# Editing a minibinder against a RimI-like acetylase

The target is a ribosomal protein S18 acetylase RimI-like enzyme from Gammaproteobacteria.

Target sequence: MTFSYRRLKSDDALSYRHIRLESLKLYPEYYGSNYDDELNQPELFFESQIKSASPENIMIGAYRDNILIGLCGLITTEGNQFLIVQMYVRAEFQGNGVGQGLLSEAKSQLIQHKRSSLVLTVYEENKSALDAYSRAGFTAISRDGKEITMSYQP

Starting minibinder: MRRATEEDRKEILEELEELDKLADKVEDEKRKKYYKRLIKRFIKILRENDRVLVERVISDGKWYYNFRPIGSGSPIRLVGVSDNNEILLYDV

Folding the sequences together gives this model.
């Protein structure tokens, strides 16, 4: 196994900024944030949360040889839940189980921070993602149009 | 997330108006420009989309609005003011 997974620490804030901006540039249709707007922001949201070691909002990184290659953000929401945001794996590392590794670390953080569940949304036509989340133990809990909300409860 | 009611939309718009006033007071021109741009964009999203999802998220011990149009994937829009009048306005 050549990948490792951990919560980003204060020293990781700059590398986070770089990989996040990369994701926005390469996949603008997947994220609500605009690359040009975020590029010009002095400090991104998770950049500040990482620097402050936020107890509410956690960024998980996937690493290969100490290089950050994937992200999974956790935001504390209503009902004591973690909302998964900013899921990303650099293209050259896709198909290597990195997404599953990020989700496994998210489950560890869920327990550590005593949250009730992990929650995310995914489009119904994204069968690959639906299958991946189902394999990780997520189940569908609601649907609004083509968007499916999935939940993992320990 | 749940579908925003007209009351939710009104509350978020009122919060954005308060943030606009606070943004005018921001001394850092780069940060002020970013906030003003985001506020304008968030108001436009609320006005142009009749189907918006809403929930609240926590940061620094405070609850803020998170909203997005249905069908926009997983964008997150944090809107709120901290206890010390710091702006929490992010596109996550």
């Amino acid at each position: 196994m050549t990948f490792s997974y951990r919560r980003l620490k204060s020293d990781d804030a700059l590398s986070y900024r770089h990989i996040r901006l990369e994701s926005l540039k390469l996949y603008p249709e997947y994220y609500g944030s605009n690359y040009d707007d975020e590029l010009n922001q002095p400090e991104l949201f998770f950049e500040s949360q990482i620097k402050s070691a936020s107890p509410e909002n956690i960024m998980i990184g996937a690493y290969r040889d100490n290089i950050l290659i994937g992200l999974c953000g956790l935001i504390t929401t209503e009902g004591n839940q973690f909302l998964i945001v900013q899921m990303y794996v650099r293209a050259e590392f896709q198909g290597n189980g990195v997404g599953q590794g990020l989700l496994s670390e998210a489950k560890s953080q869920l327990i550590q921070h005593k949250r009730s569940s992990l929650v995310l949304t995914v489009y119904e036509e994204n069968k690959s993602a639906l299958d991946a989340y189902s394999r990780a133990g997520f189940t569908a809990i609601s649907r609004d149009g083509k968007e499916i909300t999935m939940s993992y409860q320990p | 997330m749940r579908r925003a009611t007209e009351e939710d939309r009104k509350e978020i718009l009122e919060e954005l108006e308060e943030l606009d006033k606070l943004a005018d007071k921001v001394e850092d021109e780069k940060r002020k420009k970013y906030y003003k741009r985001l506020i304008k964009r968030f108001i436009k999203i609320l006005r142009e989309n009749d189907r918006v999802l809403v929930e609240r998220v926590i940061s620094d011990g405070k609850w803020y609005y998170n909203f997005r149009p249905i069908g926009s994937g997983s964008p997150i829009r944090l809107v709120g003011v901290s206890d010390n009048n710091e702006i929490l306005l992010y596109d996550v």

All structures and effects here are computed predictions, not experimental measurements.

## 1. p.Arg3Asn + p.Ile70Val

Both binder residues sit in loops and meet the target's Asp144, Arg3 through a salt bridge and Ile70 by packing. Predicted affinity is essentially unchanged, so the starting design remains the template.

Val70 keeps the packing, while Asn3 only grazes Asp144. The binder's Arg51 picks up a salt bridge to that aspartate, which may compensate.

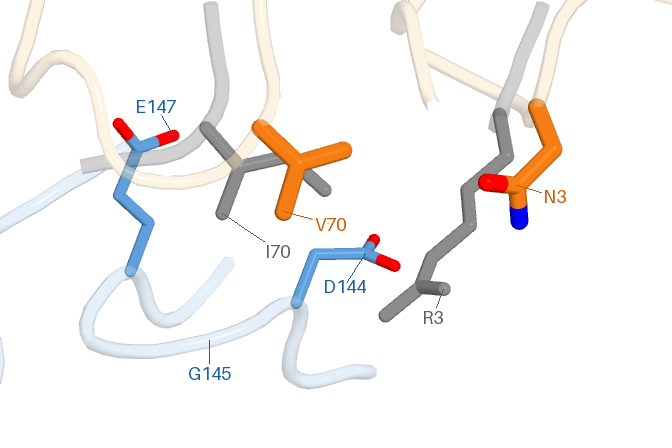
The p.Arg3Asn + p.Ile70Val edits near target Asp144 and Glu147, with old side chains gray, new ones orange and target residues blue. Here and below, any dashes link polar atoms that lie close in one sampled model; a bond that most other predictions lack is treated as absent in the text.

## 2. p.Arg41Asn + p.Tyr90Gln

Arg41, in the binder's second helix, forms a salt bridge with target Asp37. Tyr90, in its fourth strand, lies against target Leu44 and Phe45. Predicted binding is weaker, and the template stays.

The mutant cannot be placed reliably, so its contacts are unknown. Removing a charge pair and an aromatic surface together could explain the loss.

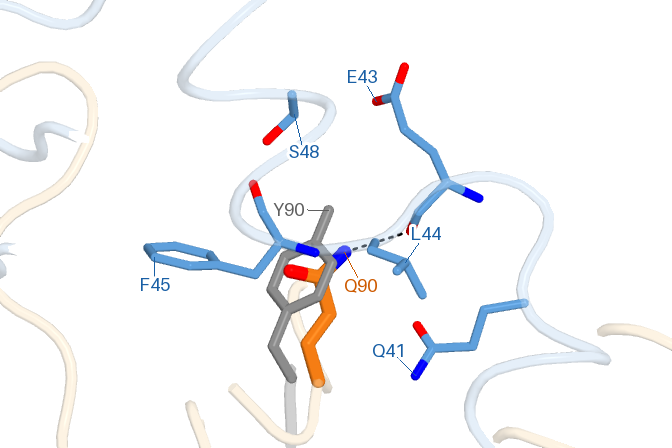
The p.Tyr90Gln edit beside target Gln41, Leu44 and Phe45.

## 3. p.Arg77Lys + p.Val92Arg

Arg77, in the binder's third strand, has no consistent partner. The terminal Val92 rests on target Phe45 and Phe46, and its backbone hydrogen-bonds to target Arg20 and Gln86. This mutant scores below the template and is dropped.

Again, no dependable binding arrangement emerges. A long, charged arginine seems ill suited to this aromatic patch, though the lysine may contribute.

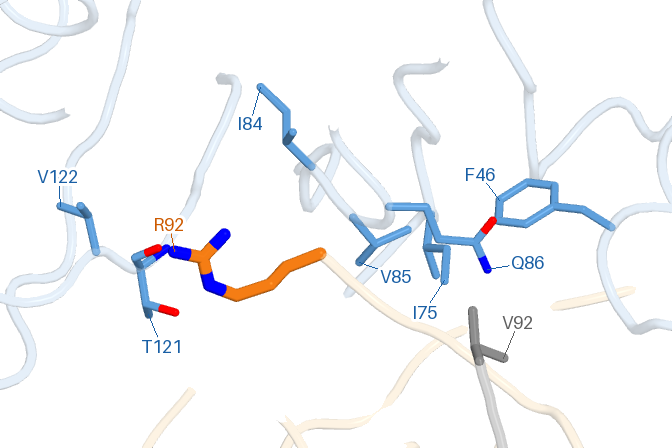
The p.Val92Arg edit, laid onto the earlier design's pose, near target Phe46, Ile75 and Gln86.

## 4. p.Pro75Thr + p.Val92Ile

The binder's loop residue Pro75 touches target Gly32, and Val92 sits against the two target phenylalanines. Predicted affinity is higher, and this mutant becomes the template.

Thr75 retains the contact and adds a hydrogen bond to the Gly32 backbone, which proline cannot donate. Ile92 loses valine's backbone bonds but reaches target Ile75 as well as Phe45 and Phe46. Either the new bond or fuller hydrophobic packing might outweigh the salt bridges lost at binder Arg3 and Arg56.

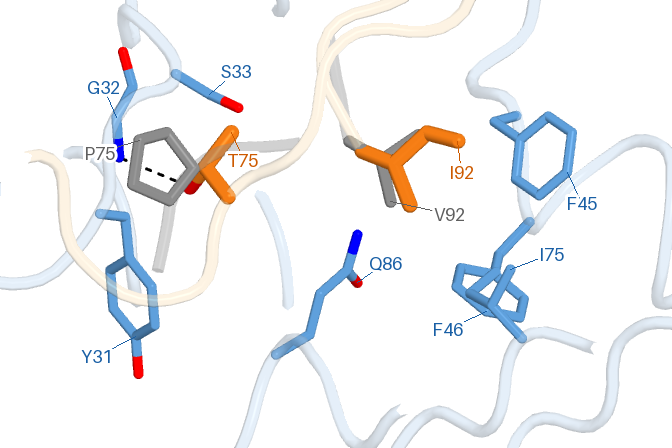
The p.Pro75Thr + p.Val92Ile edits with target Gly32, Phe45, Phe46 and Ile75.

## 5. p.Glu15Thr + p.Tyr34Leu

Glu15, in the binder's first helix, makes no lasting target contact. Tyr34, in the second, leans on target Asp37 and Gln41 and hydrogen-bonds to Glu38. The result is a predicted gain, and both edits join the template.

Thr15 also stays clear of the target. Leu34 gives up the hydrogen bond but extends its packing to target Asn40, while binder Leu38 settles against Asp37 and Arg3 regains its salt bridge. A smaller side chain may let the helices fit more closely, although an indirect effect of Thr15 is possible.

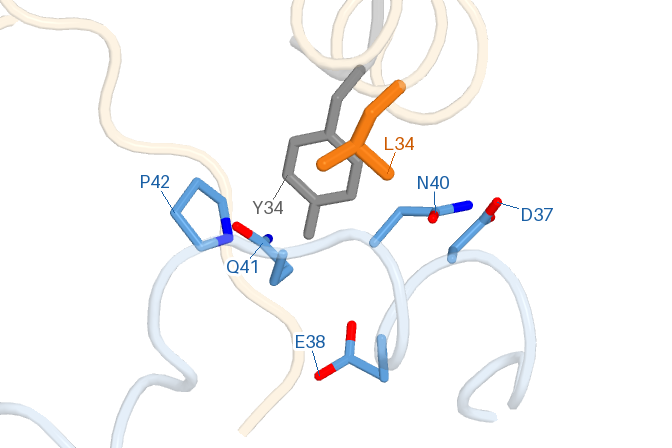
The p.Tyr34Leu edit beside target Asp37, Glu38, Asn40 and Gln41.

## 6. p.Arg3Tyr + p.Ser74Pro

Binder Arg3 pairs with target Asp144, and the loop residue Ser74 just brushes target Thr121. With these edits predicted affinity is lower, so neither is kept.

Tyr3 hydrogen-bonds to Asp144, and Pro74 remains marginal. Unlike in mutant 1, binder Arg51 offers no backup, losing its own salt bridge to Asp144. That may be the cost, or proline may constrain the loop unfavorably.

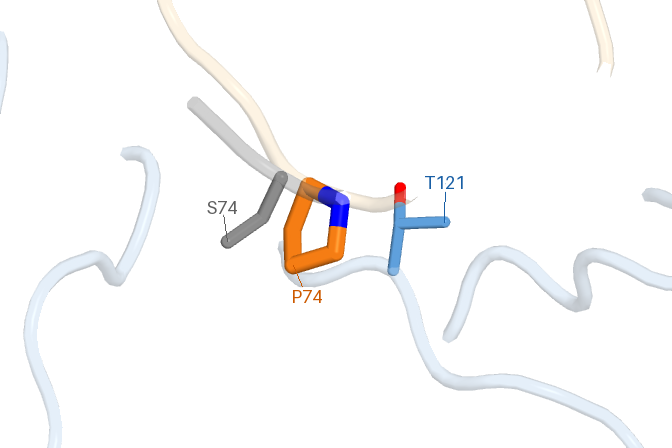
The p.Ser74Pro edit near target Thr121.

## 7. p.Gly71Phe + p.Ile92His

The backbone of binder Gly71, in a loop, hydrogen-bonds to target Tyr123 and Glu147. Ile92 nestles against target Phe45 and Ile75. Predicted binding is much weaker, and the template stands.

The modelled complex is too uncertain to read. Phenylalanine could crowd a loop that approaches the target through its backbone, and histidine puts a polar ring into a hydrophobic patch.

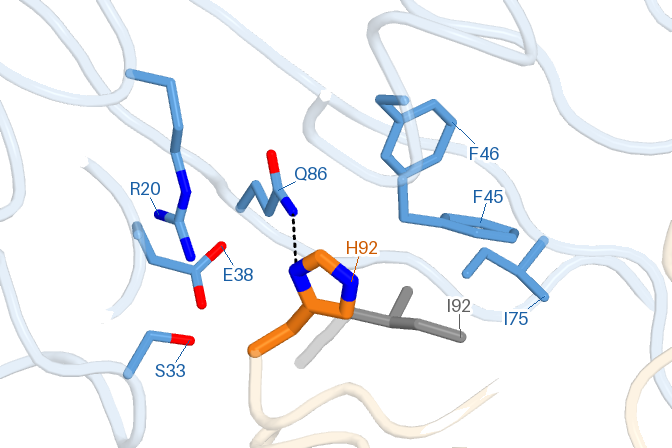
The p.Ile92His edit among target Phe45, Phe46 and Ile75.

## 8. p.Ile70Gln + p.Tyr90Phe

Binder Ile70 lies against target Asp144 and Glu147, while Tyr90 contacts target Phe45. The pair brings a predicted loss and is discarded.

Locally, little looks amiss: Gln70 touches and hydrogen-bonds to Asp144, and Phe90 packs against target Gln41, Leu44 and Phe45. However, binder Arg3 and Arg51 both lose their salt bridges to Asp144, which may matter more than the one Arg56 recovers with target Glu78.

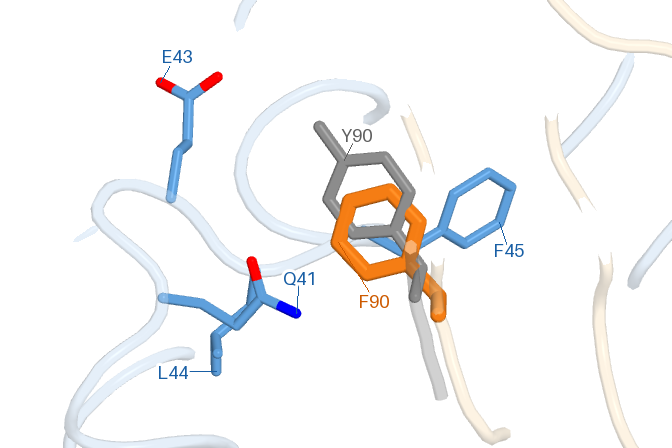
The p.Tyr90Phe edit with target Gln41, Leu44 and Phe45.

## 9. p.Ser59Lys + p.Asn66Met

Ser59 and Asn66 occupy the binder's first and second strands, and neither has a stable target contact. Predicted affinity is far higher, making this mutant the template.

Lys59 reaches target Phe45 and Gln49. Met66 packs against target Ile75, as binder Val57 now does too, and Arg56 pairs again with target Glu78. Replacing a polar amide with a flexible, nonpolar chain plausibly improves burial of Ile75, but the two edits cannot be separated here.

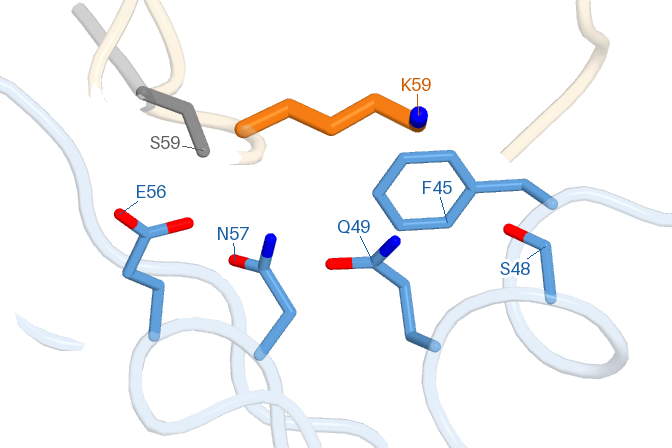
The p.Ser59Lys edit, with the old binder laid onto the new pose, near target Phe45 and Gln49.

## 10. p.Arg31Lys + p.Tyr90Asp

Arg31, in the binder's second helix, rests on target Pro42, and Tyr90 covers target Leu44 and Phe45. The mutant scores level with the template, which is retained.

Lys31 scarcely reaches Pro42, and Asp90 keeps only the Phe45 contact. Such a drastic swap passing unnoticed suggests that position 90 does not require an aromatic ring.

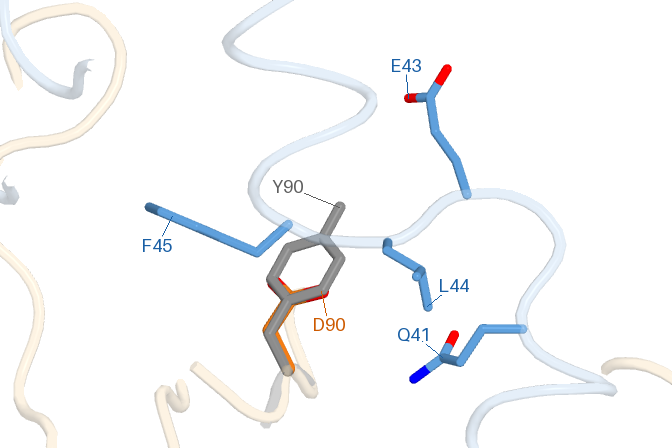
The p.Tyr90Asp edit next to target Leu44 and Phe45.

## 11. p.Leu34Ala + p.Tyr90Ser

Binder Leu34 fits against target Asp37, Asn40 and Gln41, and Tyr90 against Leu44 and Phe45. Shrinking both gives weaker predicted binding, so the template is unchanged.

Ala34 and Ser90 only skim target Asn40 and Phe45, respectively. Since aspartate was tolerated at 90, the lost leucine packing is the likelier cause, though serine may be too short as well.

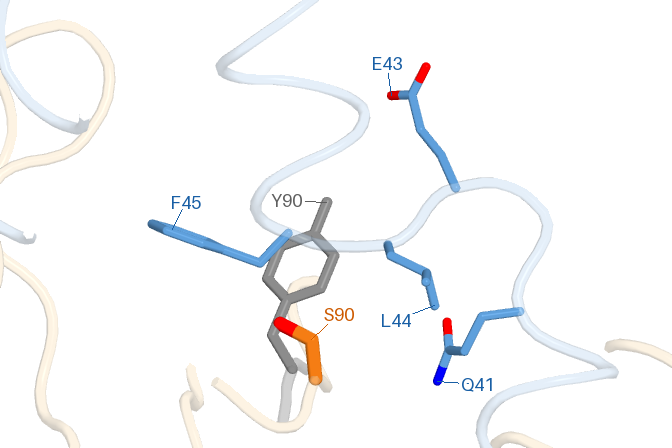
The p.Tyr90Ser edit near target Leu44 and Phe45.

## 12. p.Lys59Ser + p.Thr75Ala

Binder Lys59 lies along target Phe45 and Gln49. Thr75 now hydrogen-bonds to the backbone of target Tyr31 and touches Ser33. Predicted affinity holds about steady, and the edits are not adopted.

Ser59 hydrogen-bonds to Gln49, and Ala75 preserves the backbone-to-backbone bond with Tyr31. Position 75 may therefore work mainly through its main chain. The harmless return to serine also points toward Met66 as the main contributor in mutant 9, without proving it.

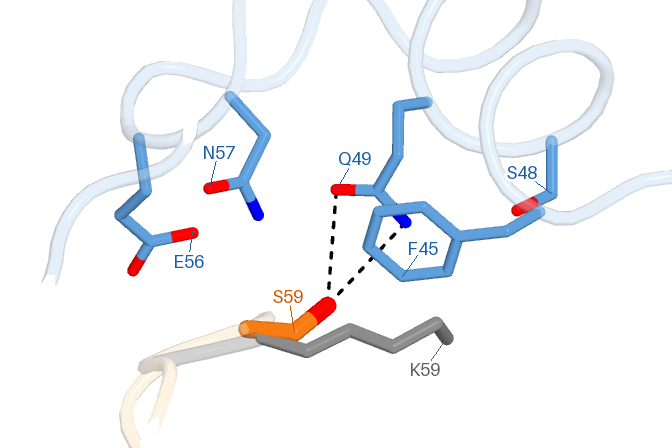
The p.Lys59Ser edit beside target Phe45 and Gln49.

## 13. p.Leu89Tyr + p.Tyr90Phe

In the binder's fourth strand, the Leu89 backbone hydrogen-bonds to target Gln41, and Tyr90 meets target Leu44 and Phe45. This mutant scores far below the template and is set aside.

Tyr89 hydrogen-bonds to target Glu38 and presses on Gln41, while Phe90 touches only Phe45. Binder Leu34 loses target Asn40, and Leu38 loses target Asp37, so the bulky tyrosine may disturb the neighboring helix. Phe90 also featured in an earlier predicted loss and cannot be cleared.

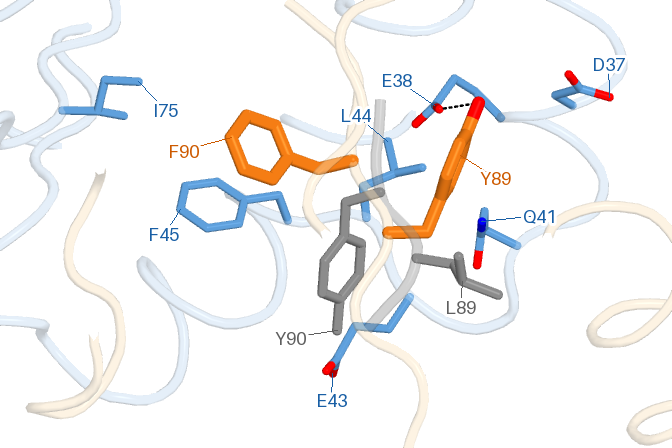
The p.Leu89Tyr + p.Tyr90Phe edits with target Glu38, Gln41 and Phe45.

## 14. p.Arg56Thr + p.Ile76Ala

Arg56, in the binder's first strand, packs and forms a salt bridge with target Glu78. Ile76, in the third, lightly touches target Leu83 and Val85. Predicted binding is about the same, and the template carries on.

Thr56 makes a backbone-to-backbone hydrogen bond with Glu78, and Ala76 has no persistent contact. Strand pairing apparently can stand in for this salt bridge.

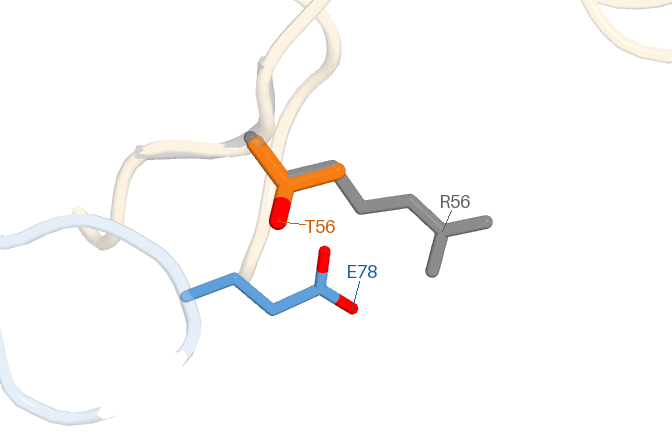
The p.Arg56Thr edit next to target Glu78.

## 15. p.Arg37His + p.Met66Leu

Arg37, in the binder's second helix, forms a salt bridge with target Asp37, and Met66 sits against target Ile75. There is no clear predicted change, so the template is kept.

His37 hydrogen-bonds to Asp37, while Leu66 makes only slight contact with Ile75. Nonpolar character at 66 may count for more than methionine's exact fit.

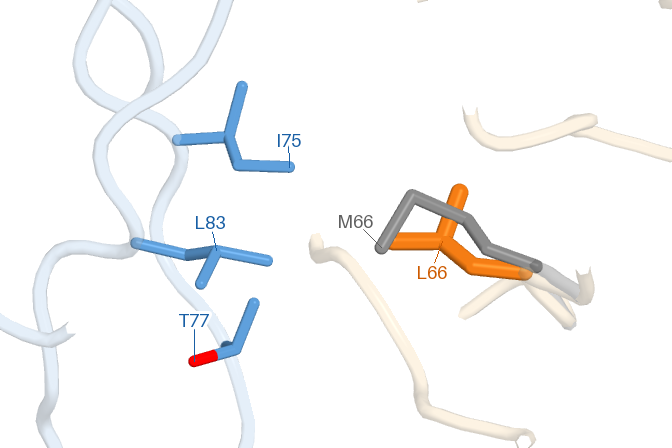
The p.Met66Leu edit near target Ile75, Thr77 and Leu83.

## What this target wants

The best design is mutant 9, with far higher predicted affinity than the start and a confidently modelled interface. It carries p.Glu15Thr + p.Tyr34Leu + p.Ser59Lys + p.Asn66Met + p.Pro75Thr + p.Val92Ile.

Final sequence: MRRATEEDRKEILETLEELDKLADKVEDEKRKKLYKRLIKRFIKILRENDRVLVERVIKDGKWYYMFRPIGSGSTIRLVGVSDNNEILLYDI

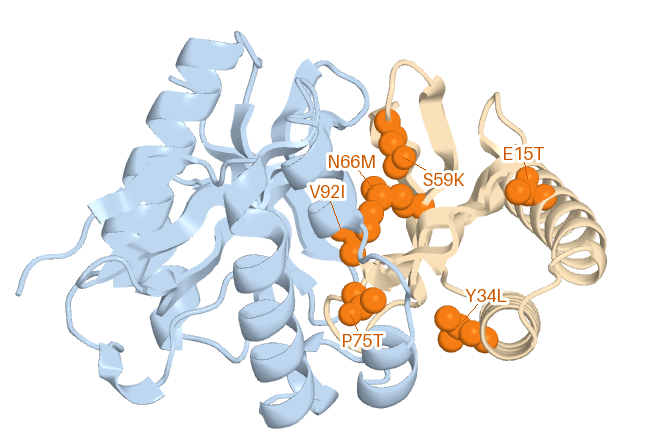
The whole final complex, with the target pale blue, the binder pale orange and side chains that differ from the start as orange spheres.

Because edits came in pairs, individual preferences are inferences. The predictions favor nonpolar side chains around target Phe45 and Ile75: isoleucine at binder position 92 and methionine or leucine at 66. They also favor leucine at 34, against the target's Asp37 to Gln41 stretch.

Backbone hydrogen bonds anchor binder Ile58 to target Thr76, Gly71 to target Glu147, and Ser74 and Thr75 to target Tyr31. Threonine or alanine suits position 75. Binder arginines at 3, 41 and 68 complement target Asp144, Asp37 and Glu147, while positions 31, 37, 56, 59 and 76 appear more forgiving.

The predictions argue against arginine or histidine at binder position 92, aromatic bulk at 71 or 89, shrinking 34 and 90 together, and leaving target Asp144 without a positive partner.